Mutating a nanobody against Piscirickettsia YjgA

The target was the ribosome-associated protein YjgA from Piscirickettsia: MQEDNEFDYKSKSQVKRELLEITVIAEQLILLTEIQIKKIPLADHILAQVAKGRKLSKIARKRHIQYVSKLLRNEDNLSEIIGAFEKIRK

The starting binder was a nanobody of 119 residues: QLQLVESGGGLVQPGGSLRLSCEASGFTVEYYTMYWYRQAPGKQRELVAFIDPYGSTNYADSVKGRFTISRDNAKNTVYLQMNSLRPEDTAIYYCAKNYFKKGSSSLYWGKGTPVTVSS

Predicted starting complex, target first:
Amino acid sequence: MQEDNEFDYKSKSQVKRELLEITVIAEQLILLTEIQIKKIPLADHILAQVAKGRKLSKIARKRHIQYVSKLLRNEDNLSEIIGAFEKIRK
Amino acid sequence: QLQLVESGGGLVQPGGSLRLSCEASGFTVEYYTMYWYRQAPGKQRELVAFIDPYGSTNYADSVKGRFTISRDNAKNTVYLQMNSLRPEDTAIYYCAKNYFKKGSSSLYWGKGTPVTVSS
Repeated sequence: MQEDNEFDYKSKSQVKRELLEITVIAEQLILLTEIQIKKIPLADHILAQVAKGRKLSKIARKRHIQYVSKLLRNEDNLSEIIGAFEKIRK
Repeated sequence: QLQLVESGGGLVQPGGSLRLSCEASGFTVEYYTMYWYRQAPGKQRELVAFIDPYGSTNYADSVKGRFTISRDNAKNTVYLQMNSLRPEDTAIYYCAKNYFKKGSSSLYWGKGTPVTVSS
């Protein structure tokens, strides 16, 4: 077993900060209108979770945002999702 | 086009103050952790400070109590207020943000603004 700095070239603190960014974007996605969200290349199961989040109470929504964030960070097209979101906000 | 433009650097005497600005375009600073790094001659770039989307801040030990990071979301701009400057603060200061790529991430850098602290 070889230990190499190449396996851990980002600090744990940096990874945590990146996950926070994804969570903020998940929160913003839940706030978008149906017209706006259709412009973002989200998988159908994530779209369903965003729609569910709009209907939740403030406390339940906070937990749901964490779940949507988890789904997003596992997506192969995360960079495209973020790029599309930024275009909407302009 | 994603862009970070730093300004406000210059020559200042020890004990003086400078305020650096980083104006961003192509993205909304509010949603990202924004960083200040610096690189002194012959040294590696080092983290100076960051501010996260919720406004929480963090500082390198060498600058705590002297530097303050802040942002103005309406101007899409991040600031670094530098007080009680010392010769060892001499460096090129860079604004940065995280940038997600397929399967990874990296930092996107501004062009930098030079700061010289000298008598």

The site was a largely helical surface on which the target's hydrophobic L20, I22, V24, I82 and F85 lay among the acidic E18, E21, E27 and E86 and the basic K10, R17 and R89. Residues are numbered sequentially along each chain, not by an antibody scheme. No experiment stands behind these structures or binding outcomes; all are predictions.

In the binder's CDR1 loop, Y31 lay against target V24, Q28 and F85, while T28 and Y32 hydrogen-bonded to target E86. In CDR2, P53 and Y54 covered target L20 and V24. In CDR3, F100 rested on target E18, I22 and I82, and S105 bonded to target K10 and E18. Each step mutated the best design so far, called the template, and was judged against it.

The first step was N58D, which on a quick reading of the prediction seemed neutral for binding. This CDR2 position made no lasting contact with the target as either asparagine or aspartate, so the added negative charge had no obvious partner. The starting design remained the template.

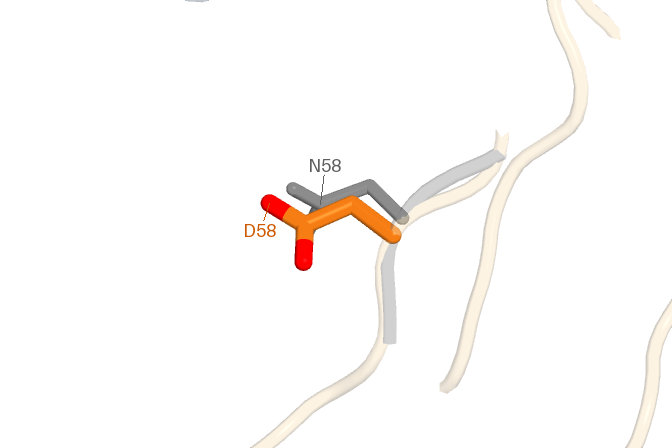
Binder mutation N58D, with the old side chain in gray and the new in orange; target residues, blue in the close-ups, are too distant to be drawn here. Each close-up shows one of several predicted models, with close polar atoms joined by dashes; only those that persist from model to model count as bonds in the text.

The next step was Y32N, and the model said it greatly weakened the interface. The CDR1 tyrosine had leaned on target E21, I25 and E86 while hydrogen-bonding to E86. The variant could not be placed reliably, so its contacts were unknown. Asparagine is much shorter, and in this template the loss of the ring probably left the loop poorly supported. The mutation was dropped.

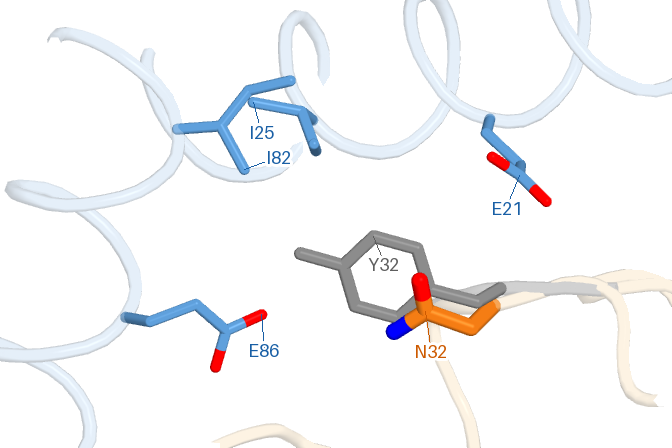
Binder mutation Y32N, laid onto the template's pose, with target E21, I25, I82 and E86.

Y32Q, Y54R and F100Y were made together, and the predicted consequence was weakened binding. Binder Q32 kept the hydrogen bond to target E86 but lost the ring's packing. Binder R54 still covered target L20 and V24 and added a salt bridge to E27, while binder Y100 kept the phenylalanine's contacts and also touched and bonded to target E21. The loss at position 32 may have outweighed these gains, although no single mutation could be blamed. None was kept.

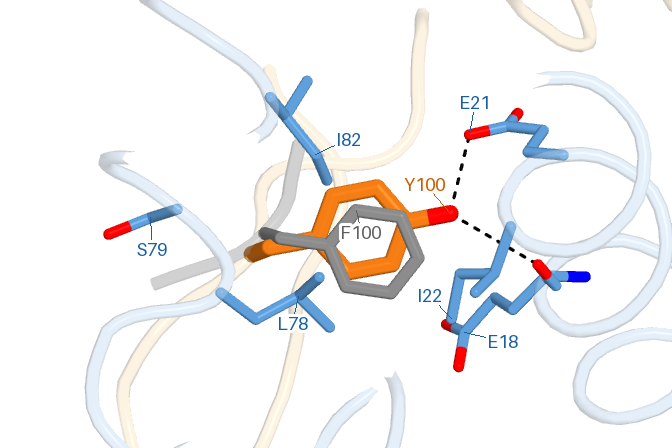
Binder mutation F100Y among target E18, E21, I22, L78, S79 and I82.

As a result of T28S, Y31F and K101G, much of the predicted affinity was lost. Binder T28 had bonded to target E86, binder Y31 had bonded to target R89, and K101 in CDR3 had no regular partner. The variant lacked a methyl group at 28 and a hydroxyl at 31, and glycine could have loosened CDR3, but there was no dependable structure to suggest which change mattered. The template stood.

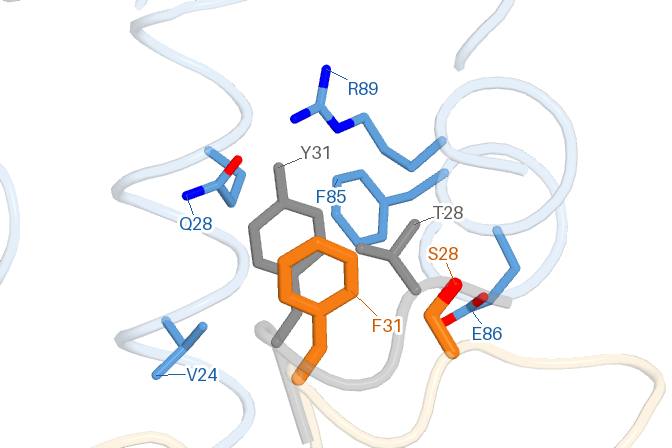
Binder mutations Y31F and T28S beside target V24, Q28, F85, E86 and R89.

Y32R came next, and at a glance the prediction suggested that it hurt binding. Arginine might be expected to suit target E21 and E86, the acids that the tyrosine had touched, yet the model found no convincing arrangement for the complex. Complementary charge on a flexible chain apparently could not replace the fit of the ring. The mutation was set aside.

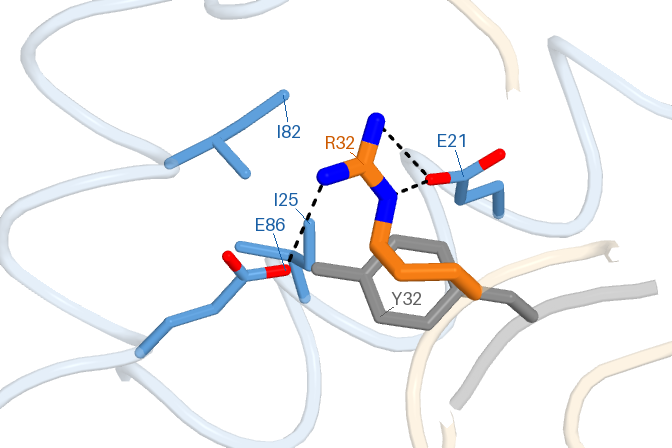
Binder mutation Y32R near target E21, I25, I82 and E86.

The following step combined Y31W, Y32N and N58D, which the model said strengthened the interface. Binder W31 gave up the hydrogen bond to target R89 but spread its larger ring over target V24, Q28, F85 and R89. Binder N32 kept a bond to target E86, and binder D58 made no steady contact. The whole nanobody shifted, so that its Y35 and N98 bonded to target Q14 and its Y54 to target E27. In exchange, binder Y35 lost its bond to target R17, and binder P53 and N98 drew away from target L20 and E18, respectively.

Alone, Y32N had been very damaging and N58D neutral. The likeliest inference was that tryptophan supported a new seating in which a small residue at 32 was acceptable, although Y31W was never tried by itself. All three mutations entered the template.

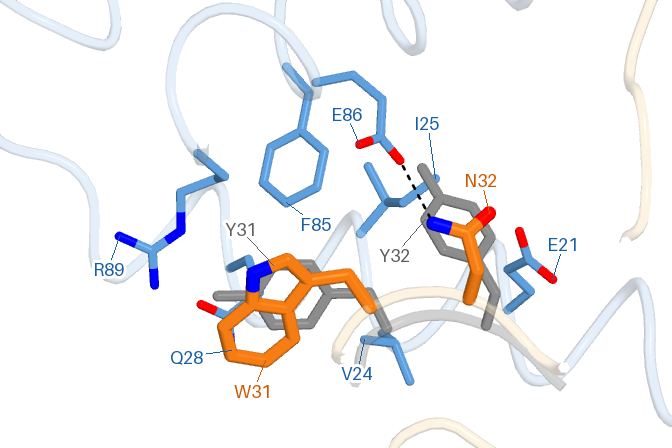
Binder mutations Y31W and Y32N with target E21, V24, I25, Q28, F85, E86 and R89.

The computed consequence of S105K was severely weakened binding. This CDR3 serine had hydrogen-bonded to target K10 and E18, with its backbone also engaging K10. The variant's position on the target was uncertain. Lysine plausibly crowded a close polar fit and brought a positive charge up against target K10. Serine was retained.

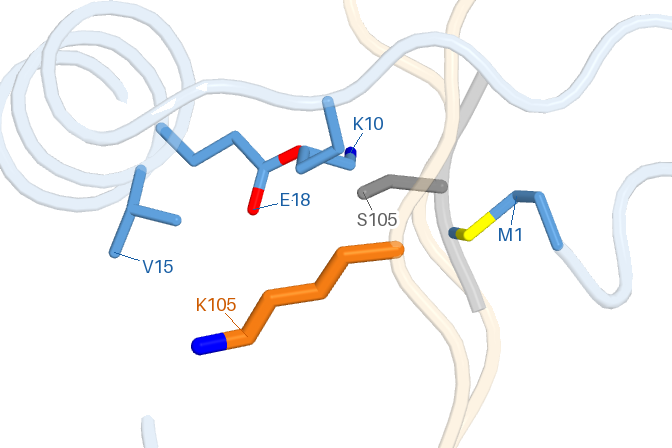
Binder mutation S105K near target M1, K10, V15 and E18.

As a result of T28S, W31F and N32Y, modelled affinity fell sharply. Locally, little seemed amiss: binder S28 kept the backbone bond to target E86, F31 touched the same residues as the tryptophan, and Y32 lay against target E21 and E86. However, the nanobody shifted again, recovering some starting contacts and losing the hydrogen bonds to target Q14 and E27. This suggested that CDR1 influenced how distant parts of the binder met the target. The template was unchanged.

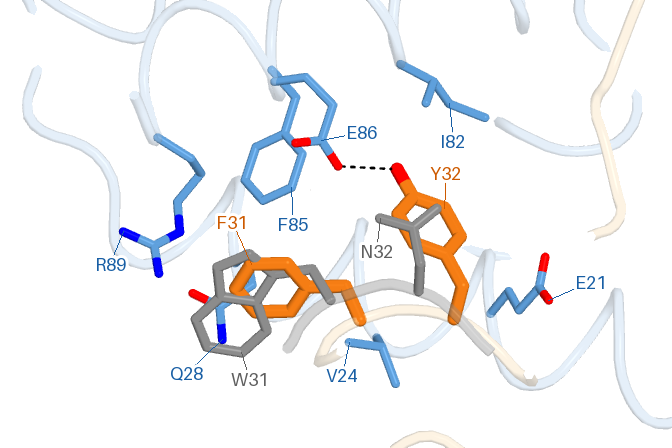
Binder mutations W31F and N32Y with target E21, V24, Q28, I82, F85, E86 and R89.

On a quick pass, Y54R, Y99L and K101G seemed to help predicted binding. Binder R54 stayed against target L20 and V24 and replaced the tyrosine's hydrogen bond to target E27 with a salt bridge. Arginine suits such a border, since its hydrocarbon stem can cover nonpolar surface while its tip reaches an acid. Binder L99 and G101 had no persistent contacts, and the old K101 had only grazed target S79. Elsewhere, binder T28 and W31 settled against target E86, and W31 bonded to the backbone of target R89. The three mutations were carried forward together, their separate shares unresolved at this step.

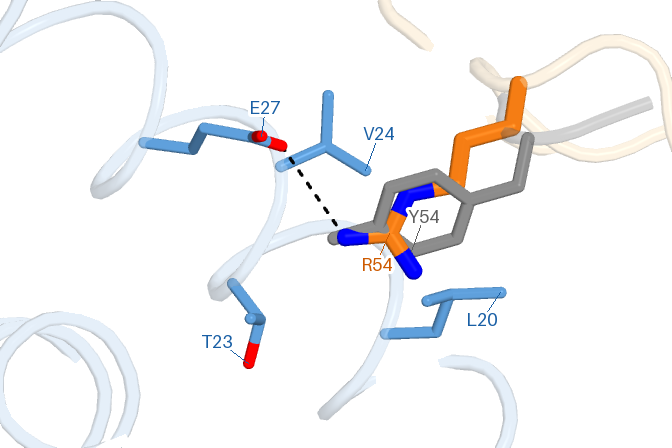
Binder mutation Y54R beside target L20, T23, V24 and E27.

According to the model, T33Q greatly weakened the interface. This CDR1 threonine had bonded to target E21 through its backbone, which glutamine could in principle also do, but no trustworthy complex emerged. The longer side chain may not have fitted where the main chain approached the target so closely. It was not adopted.

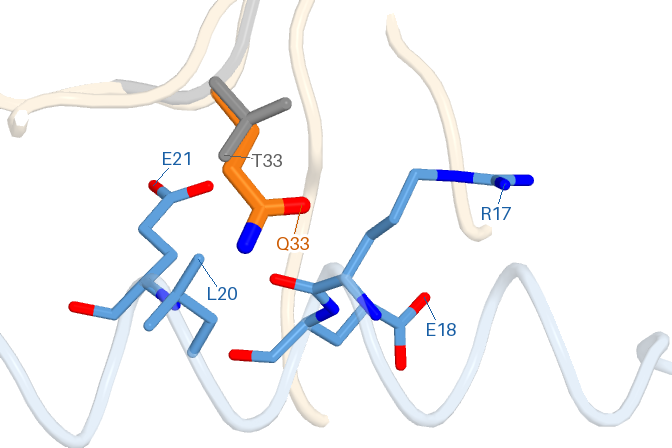
Binder mutation T33Q, laid onto the template's pose, with target R17, E18, L20 and E21.

For T28K, the predicted consequence was much weaker binding. The lysine preserved both the backbone bond and the packing with target E86. The losses lay elsewhere: binder W31 no longer bonded to the backbone of target R89, nor the backbone of binder S105 to target K10. Repulsion from nearby target K90 was conceivable, but the contacts did not fully explain so large a drop. Threonine stayed.

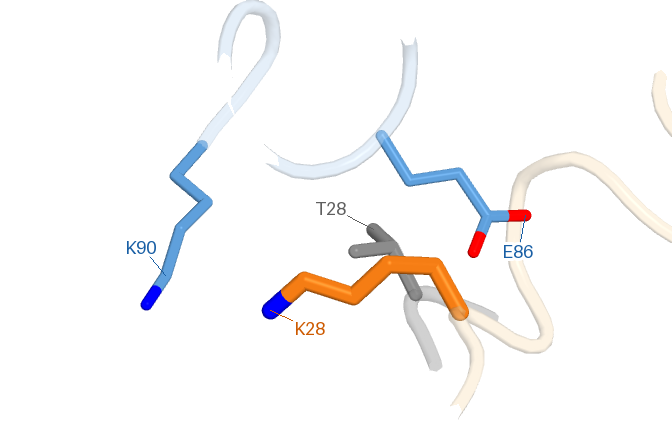
Binder mutation T28K near target E86 and K90.

With W31L, a large part of the expected affinity was lost. Leucine still touched target F85 and R89 but no longer reached V24, Q28 or E86, and it had no ring nitrogen to bond to the R89 backbone. Binder N32 also lost its bond to target E86, and binder R54 left target V24. New bonds from binder T28 to target E86 and binder Y35 to target R17 evidently did not compensate. Hydrophobicity alone appeared insufficient here, and the template kept its tryptophan.

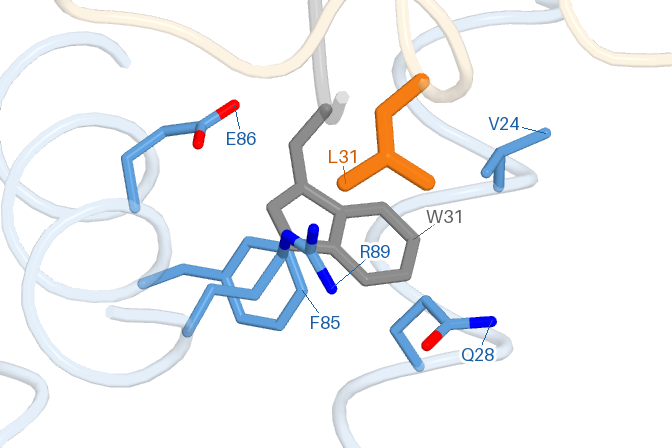
Binder mutation W31L among target V24, Q28, F85, E86 and R89.

A first look at T33V suggested that it helped binding in the model. Valine kept the backbone bond to target E21 and added contact with target R17, while binder N32 took over from P53 in resting against target E21. Valine is about the size of threonine, with a methyl in place of the hydroxyl. It probably suited the hydrocarbon part of target R17 without needing the room that glutamine would. V33 joined the template.

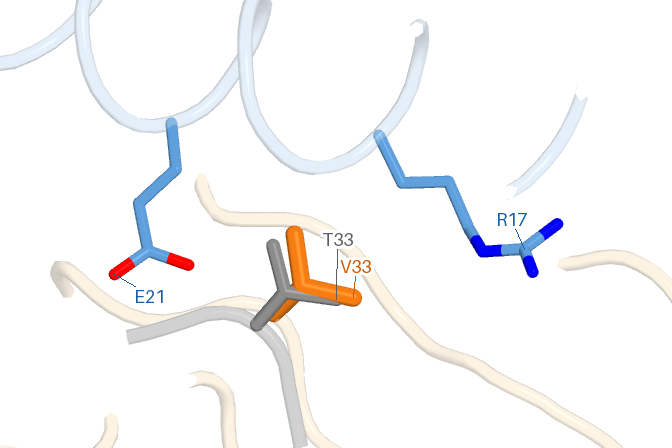
Binder mutation T33V beside target R17 and E21.

The model said that T28Q, Y35F and F100R together weakened the interface badly. Binder T28 had held target E86, and binder Y35 had bonded to target Q14, presumably through the hydroxyl that phenylalanine lacks. Binder F100 had nestled among target E18, E21, I22, L78 and I82. Placing a charge against the hydrophobic members of that group was a plausible cost, but the variant could not be positioned with confidence and the causes could not be separated. All three were discarded.

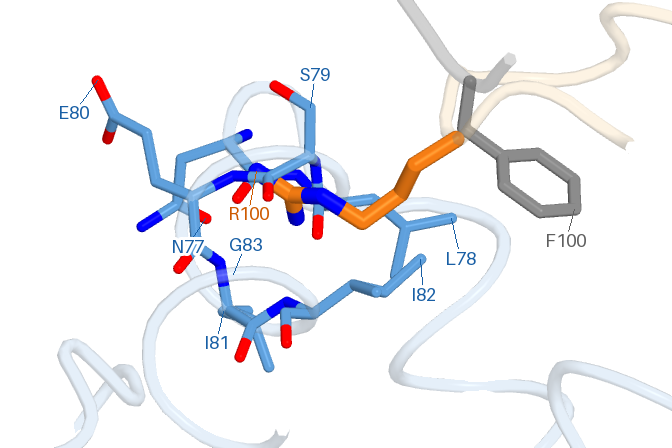
Binder mutation F100R, laid onto the template's pose, with target residues N77 through G83.

The consequence of N32Y, F100E and S105D was a steep fall in predicted binding, with no well-defined complex. Binder N32 had bonded to target E86, and tyrosine added bulk there beside the binder's W31. The other mutations put acids where binder F100 had met target E18 and E21 and where binder S105 had bonded to target E18. Charge repulsion, lost packing and crowding could each have contributed. The template did not change.

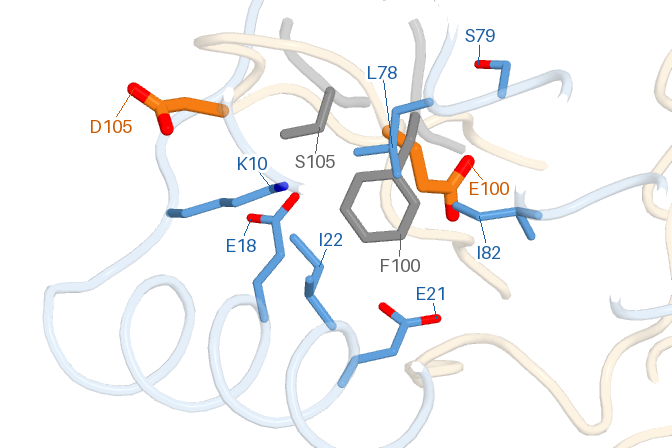
Binder mutations F100E and S105D with target K10, E18, E21, I22, L78, S79 and I82.

As a result of the reversion R54Y, computed affinity dropped heavily. Tyrosine touched target L20 as well as V24, but offered target E27 only a hydrogen bond in place of the salt bridge. This single mutation isolated the value of arginine at 54 and suggested that the charge pair mattered more than the extra packing. R54 was kept.

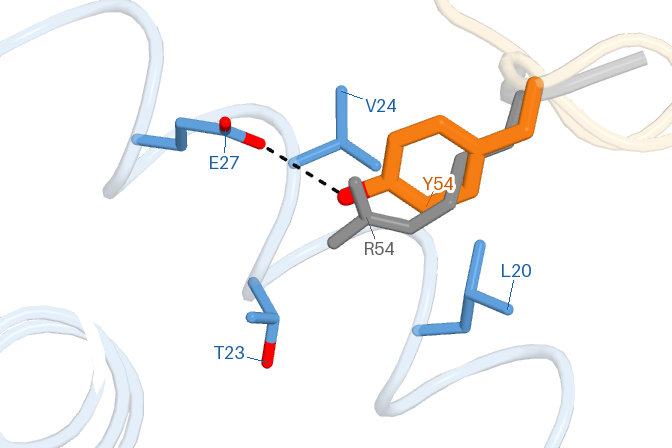
Binder mutation R54Y beside target L20, T23, V24 and E27.

The best design overall carried Y31W, Y32N, T33V, Y54R, N58D, Y99L and K101G. Its interface was modelled with confidence, and it was predicted to bind far better than the starting nanobody.

Its sequence was: QLQLVESGGGLVQPGGSLRLSCEASGFTVEWNVMYWYRQAPGKQRELVAFIDPRGSTDYADSVKGRFTISRDNAKNTVYLQMNSLRPEDTAIYYCAKNLFGKGSSSLYWGKGTPVTVSS

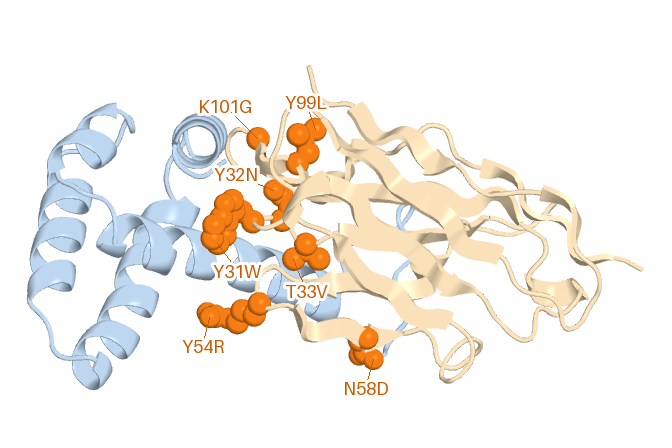
The whole final complex, with the target in pale blue, the binder in pale orange and side chains that differ from the start as orange spheres.

Against this target, the predictions favored a binder with a broad tryptophan at 31, spanning target V24, Q28, F85, E86 and R89, and compact residues around it. These were threonine at 28 and asparagine at 32, both facing target E86, and valine at 33 against target R17. Asparagine at 32 was favored only in designs with the tryptophan. In CDR2, the predictions preferred arginine at 54, paired with target E27. The best design also kept F100 on the target's I22, L78 and I82 patch, a small polar S105 at target K10 and E18, and hydrogen bonds from Y35 and N98 to target Q14, though of these only S105 was mutated alone. No individual benefit was shown for binder D58, L99 or G101.

The predictions disfavored lysine at binder position 28 or 105, glutamine at 33, leucine at 31 and a return to tyrosine at 54. Combinations that put phenylalanine at 31 or a charge at 100 also fared poorly. Although the site was rich in acids, added positive charge was favored only where it formed a salt bridge and preserved nearby packing.